# Mutating a nanobody against CyaY

The target was the iron-sulfur cluster assembly protein CyaY from Rhodocyclales.

Target sequence: MEENEFNGLAEKVLAEIEAGLERSGADLDFELGAGGVLEVEFADGAKMVINRHAASREIWVAARSGGFHFRHDGSAWRDTRDGAELFAKLEALVSAQVGEPVTLR

Starting nanobody, numbered sequentially along the chain: QVQLVESGGGLVQAGGSLRLSCAASGFTGPPDIMAWYRQAPGKEREWVAAIIPQGNNTKYADSVKGRFTISRDNAKNTVYLQMNSLKPEDTAVYYCYVISEDRYWGQGTQVTVSA

All structures and binding effects described here were predicted by computation, and none was measured in a laboratory.

## 1. A50Q and D102S

Combining A50Q in the nanobody's CDR2 with D102S in CDR3 was predicted to be strongly deleterious. In the starting design, which remained the baseline, A50 rested against target P101, while D102 formed a salt bridge with target R78. The variant could not be placed reliably on CyaY. Glutamine may have crowded the proline, and serine could not supply the charge, but the two effects were not separated.

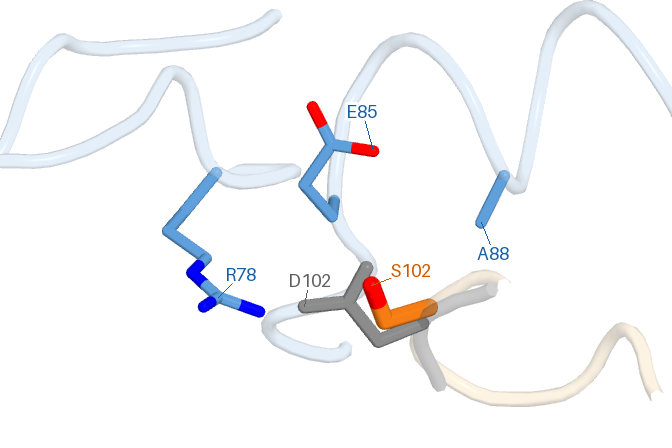
D102S overlaid on the baseline pose near target R78, E85 and A88, with the old side chain gray, the new one orange and target residues blue. Here and below, any dashes link polar atoms that lie close in one sampled model; the text follows the consensus of the predictions, so the two can differ.

## 2. I99L and D102S

The CDR3 mutations I99L and D102S were together expected to reduce affinity sharply. Binder I99 had lain against A88 and E91 on the target helix, and the variant had no dependable bound structure. D102S was a suspect, having appeared twice, but its partner could have been responsible each time.

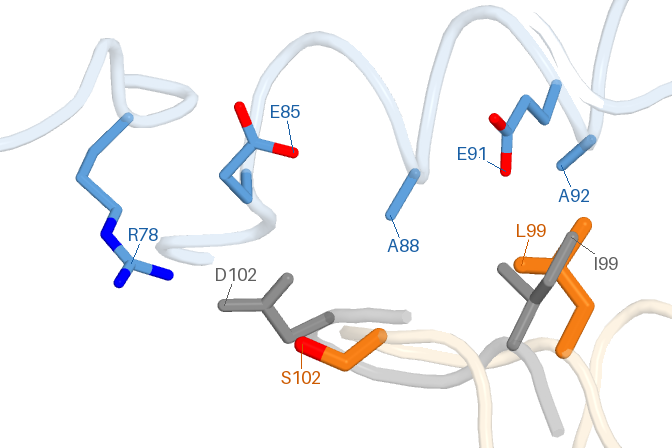
I99L and D102S with target R78, E85, A88, E91 and A92.

## 3. I99L

On its own, I99L was predicted to be highly deleterious, again leaving the binding mode uncertain. Leucine matches isoleucine in size and hydrophobicity but branches one carbon farther from the backbone. The result suggested that shape mattered here, either for the fit against target A88 and E91 or for the conformation of CDR3.

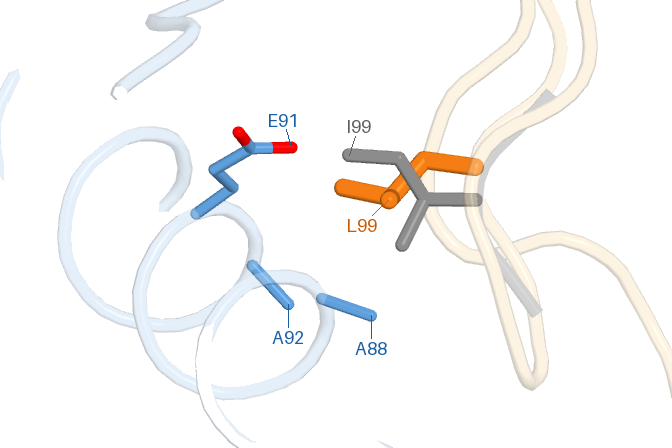
I99L beside target A88, E91 and A92.

## 4. I99K

A large loss of affinity was expected from I99K. Although lysine could in principle pair with target E91, no convincing complex emerged. A flexible, charged side chain was probably a poor replacement for isoleucine against the nonpolar target A88, and the baseline kept I99.

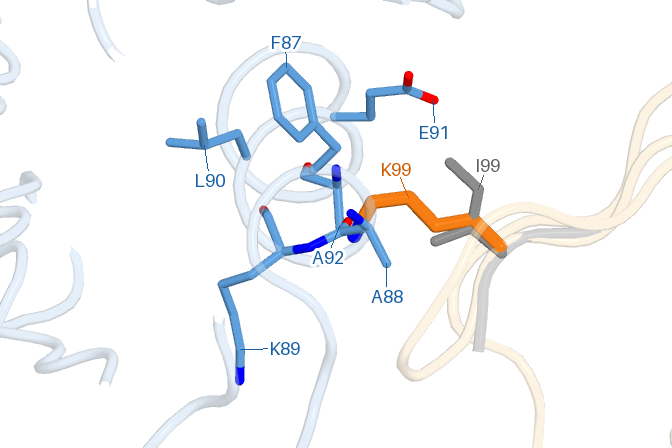
I99K overlaid on the baseline pose with target F87, A88, K89, L90, E91 and A92.

## 5. A50V and R103W

The variant carrying A50V and R103W was predicted to bind far more weakly. In CDR3, R103 had formed salt bridges with target E85 and E91 and leaned on target F87 and A88. Tryptophan removed that charge and added a rigid ring, while valine added bulk beside target P101. Either could have disturbed the fit, but there was no trustworthy pose to examine.

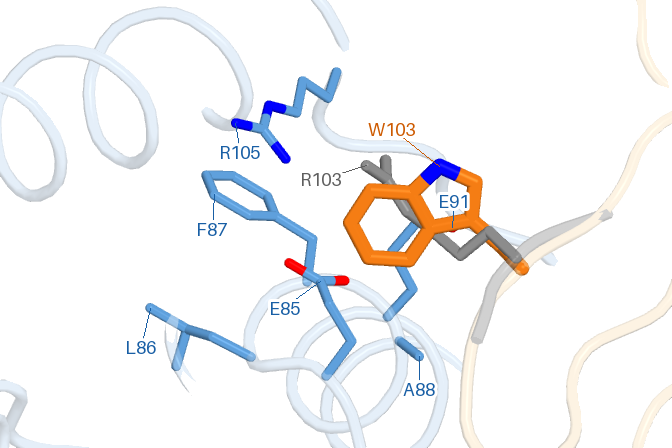
R103W overlaid on the baseline pose with target E85, L86, F87, A88, E91 and R105.

## 6. N57R

N57R, in CDR2, was predicted to be beneficial and became part of the baseline. Asparagine had made no persistent contact with CyaY, whereas arginine formed a hydrogen bond to the backbone of target G99. Its greater length probably brought this loop within reach.

Contacts also changed elsewhere. Framework residue Y37 gained a hydrogen bond to target T103 and a contact with target R105, while binder W47 lost its contact with target P101. The benefit may therefore have extended beyond the arginine itself.

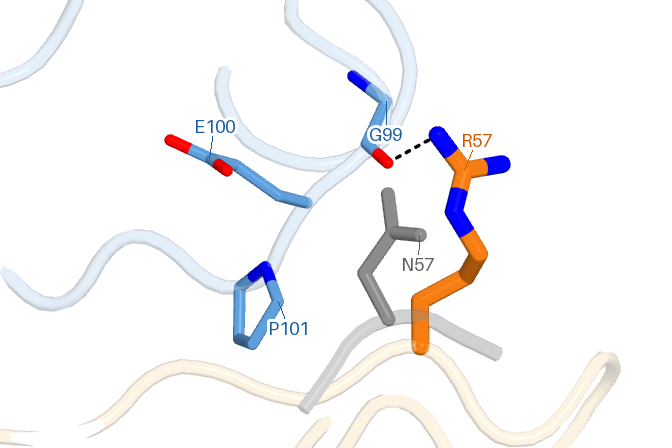
N57R near target G99, E100 and P101, with the old binder overlaid on the new pose.

## 7. I52S and E101L

Together, I52S in CDR2 and E101L in CDR3 were expected to enhance affinity, and both were carried forward. Binder L101 kept the main-chain hydrogen bond to target E85 and added a nonpolar contact with target A84. It also removed a negative charge near an acidic target loop.

Binder I52 had lain against target E100 and P101, but serine only grazed the proline, and the bond from binder R57 to target G99 disappeared. E101L thus seemed the likelier source of the gain, although it was not tested alone.

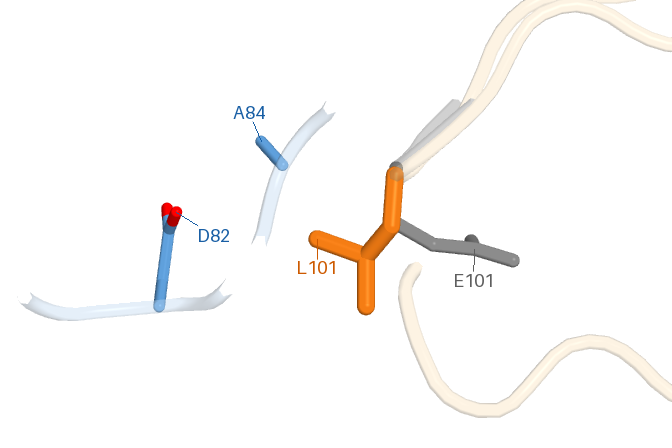
E101L beside target D82 and A84.

## 8. I33V, S52I, I99L and D102G

The combination of I33V, S52I, I99L and D102G was predicted to be severely deleterious. No reliable complex was obtained. In the baseline, I33 in CDR1 had touched target S95 and P101, and valine shortened that side chain. Glycine at binder position 102 removed the partner of target R78 and may have loosened CDR3. However, I99L had been damaging alone and might have sufficed here.

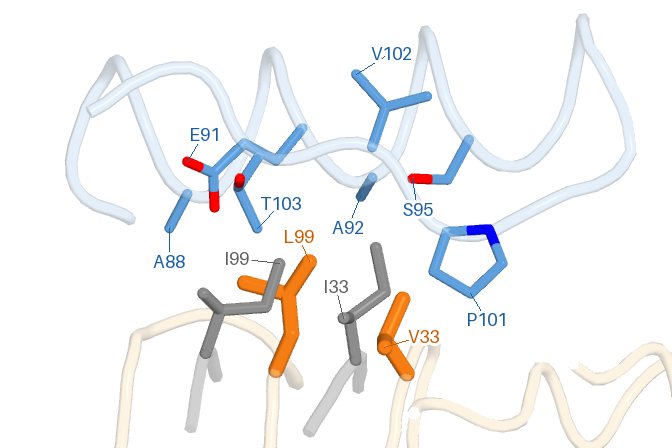
I99L and I33V with target A88, E91, A92, S95, P101, V102 and T103.

## 9. P53G, T58I, I99L and D102E

Affinity was expected to fall steeply with P53G, T58I, I99L and D102E. The CDR2 residues P53 and T58 had contributed little direct contact, although exchanging proline for glycine can make a loop more flexible. D102E preserved the charge facing target R78. With the bound arrangement unresolved, suspicion again fell on the replacement of binder I99, which had covered target A88, E91 and A92.

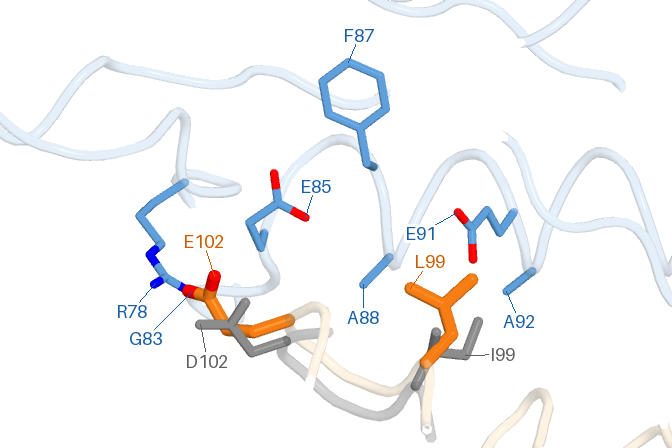
I99L and D102E overlaid on the baseline pose near target R78, E85, A88, E91 and A92.

## 10. I33V, S52I, I99L and D102E

Introducing I33V, S52I, I99L and D102E was predicted to be strongly deleterious. This time the nanobody was modelled in a shifted position. Its L99 still met target A88, E91 and A92, and its E102 kept the salt bridge to target R78.

Elsewhere, binder V33 only brushed the target, Y37 lost its hydrogen bond to target T103, and K59 lost contact with target E100. New contacts from binder D32, W47 and I52 apparently did not compensate. A conservative mutation could thus keep its neighbours while the wider interface changed.

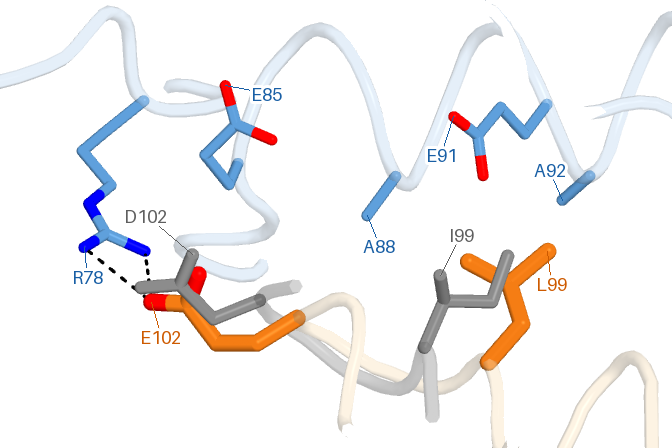
I99L and D102E with target R78, E85, A88, E91 and A92.

## 11. I33V and R103L

Pairing I33V with R103L was expected to reduce affinity greatly. Leucine could not retain the salt bridge from binder R103 to target E85, and valine offered less surface to target S95 and P101. Those losses together may have been too costly, but no credible pose was available to confirm this.

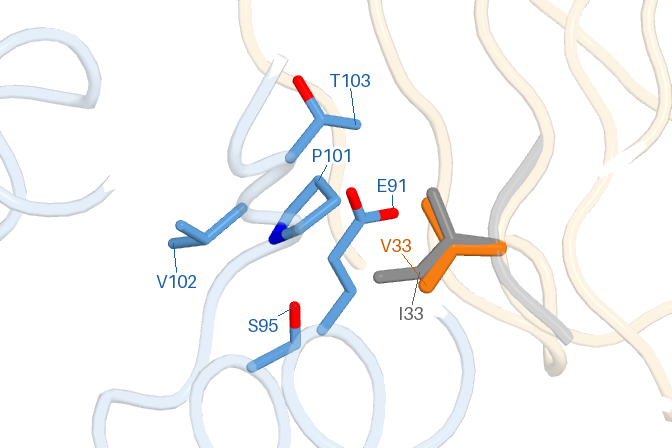
I33V overlaid on the baseline pose with target E91, S95, P101, V102 and T103.

## 12. M34L, S52I, T58I and R103L

The set M34L, S52I, T58I and R103L was predicted to be beneficial and gave a new baseline. Binder L103 gave up the salt bridge to target E85 but settled against F87, A88 and E91 on the target helix, suggesting that nonpolar contact could serve there. The restored I52 met target E100, as did framework W47. Neither L34 in CDR1 nor I58 in CDR2 touched the target consistently, so any effect of theirs was probably indirect.

R103L had now appeared in variants with opposite outcomes, which showed how much the accompanying mutations mattered.

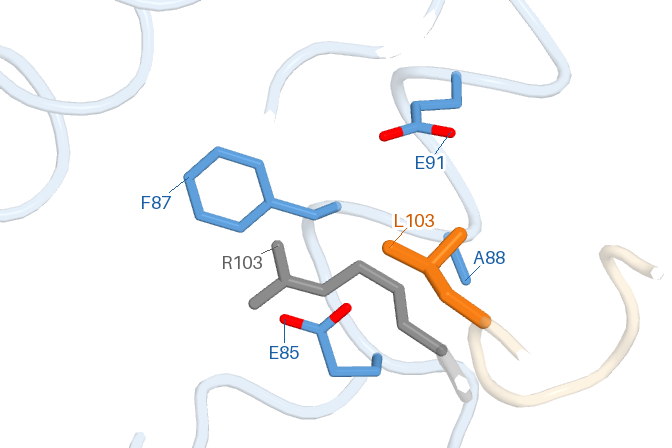
R103L with target E85, F87, A88 and E91.

## 13. I33V and L103I

Enhanced affinity was expected from I33V with L103I, and both entered the baseline. Binder I103 touched the same helix residues as leucine had, while V33 traded a firmer contact with target S95 for glancing ones with A92, S95 and P101.

The clearer gains lay elsewhere: binder I52 reached target S95, binder R57 met target G99, and binder I99 regained target A92. The pair may have let the nanobody sit more snugly. The earlier variants containing I33V had evidently not meant that valine was unacceptable there.

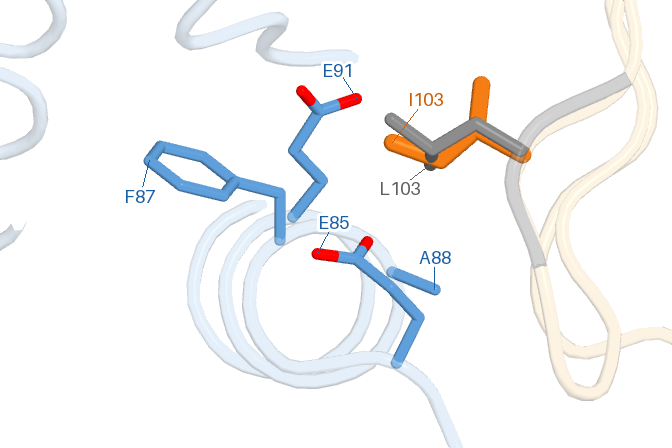
L103I with target E85, F87, A88 and E91.

## 14. V33I, L101F, D102F and I103N

Taken together, V33I, L101F, D102F and I103N were predicted to be highly deleterious. Binder F101 preserved the contacts of leucine, and I33 returned to target S95. Binder F102 lay against target R78 and E85 but could form no salt bridge, while the polar N103 lost target F87 and only skimmed A88 and E91. The missing charge pair and the poorer coverage of the helix were the most plausible causes.

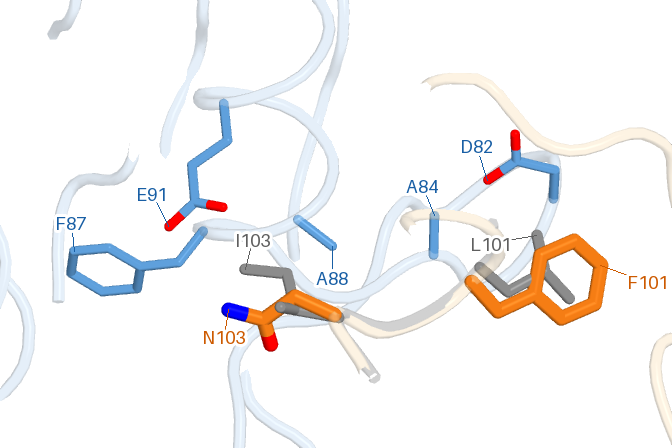
L101F and I103N with target D82, A84, F87, A88 and E91.

## 15. D32R, Y97N, L101H and I103L

The variant with D32R, Y97N, L101H and I103L was expected to have much lower affinity, and its placement on CyaY was uncertain. In CDR3, Y97 had hydrogen-bonded to target E91 and touched target T103, a span that asparagine was probably too short to cover. D32R put a larger, oppositely charged residue beside target A92, and L101H made the partner of target A84 more polar. I103L restored a previously tolerated residue, but no single cause could be identified.

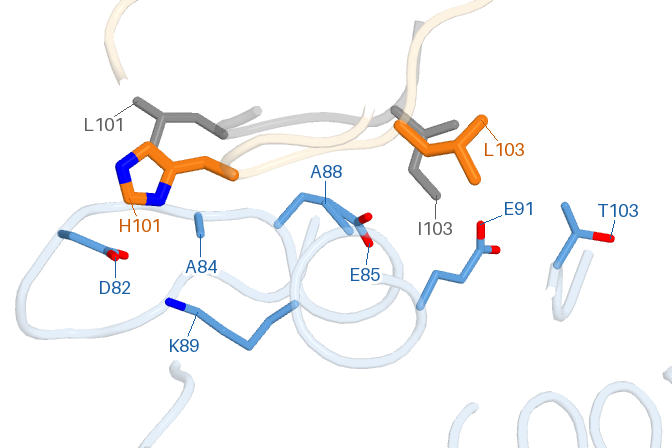
I103L and L101H overlaid on the baseline pose near target D82, A84, E85, A88 and E91.

## 16. I52Q and K59H

A strongly deleterious effect was predicted for I52Q with K59H, both in CDR2. Binder I52 had nestled against target S95, A96, G99 and E100, where the helix gave way to a loop, and binder K59 had formed a salt bridge with target E100. The variant yielded no well-defined complex. Glutamine probably suited that surface less well, and histidine, shorter and mostly uncharged, was unlikely to maintain the bridge.

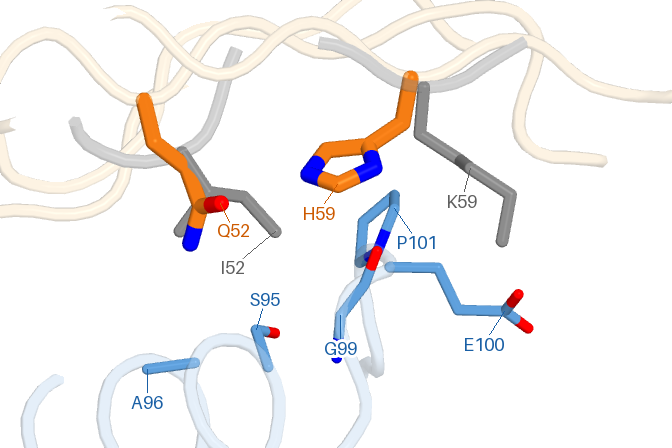
I52Q and K59H overlaid on the baseline pose with target S95, A96, G99, E100 and P101.

## 17. S100H and L101A

S100H and L101A in CDR3 were expected to reduce affinity, though less severely than the preceding pair. Binder S100 had lightly touched target A88, and histidine found no lasting partner. Binder A101 kept the main-chain hydrogen bond to target E85 but no longer reached A84, consistent with a useful role for the larger leucine.

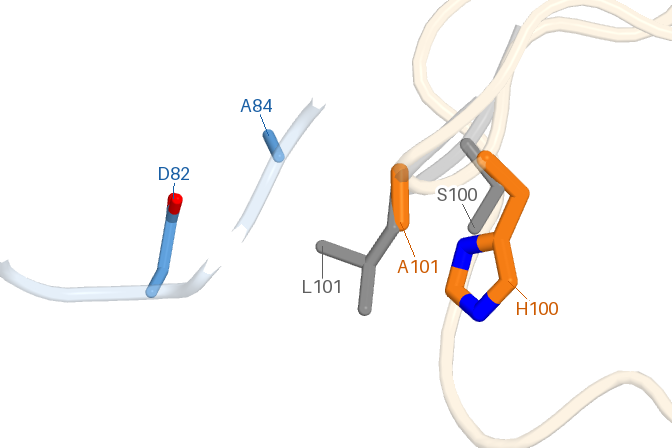
L101A and S100H with target D82 and A84.

## The resulting design and what CyaY favored

Variant 13 was the best overall. It carried I33V, M34L, N57R, T58I, E101L and R103I relative to the start and was predicted to bind far better, with a confidently modelled interface.

Final sequence: QVQLVESGGGLVQAGGSLRLSCAASGFTGPPDVLAWYRQAPGKEREWVAAIIPQGNRIKYADSVKGRFTISRDNAKNTVYLQMNSLKPEDTAVYYCYVISLDIYWGQGTQVTVSA

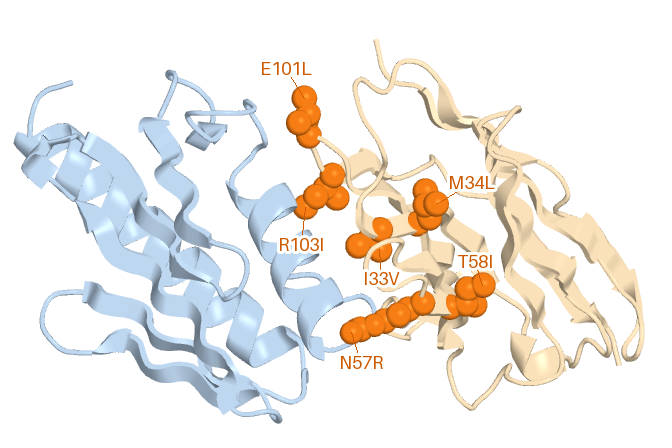
The whole final complex, with CyaY pale blue, the nanobody pale orange and the side chains that differ from the start as orange spheres.

The predictions favored branched, nonpolar CDR3 side chains against the target helix and its preceding loop: I99 on target A88, E91 and A92, isoleucine or leucine at 103 beside target F87, and L101 on target A84. Polar contacts surrounded them, joining binder Y97 to target E91, binder D102 to target R78, and the backbone at binder position 101 to target E85.

At the other end of the helix, the favored CDR2 had a small A50 against target P101, a nonpolar I52, a long R57 reaching the target backbone (at A96 in the final model), and a positive K59 opposite target E100. Framework Y37 and W47 also lay along this target loop.

The clearest changes to avoid were leucine and lysine at binder position 99. The predictions also disfavored variants that enlarged A50, replaced Y97, K59 or D102, or put tryptophan or asparagine at 103. Only positions 57 and 99 were mutated alone, so the other preferences remained inferences from combined mutations.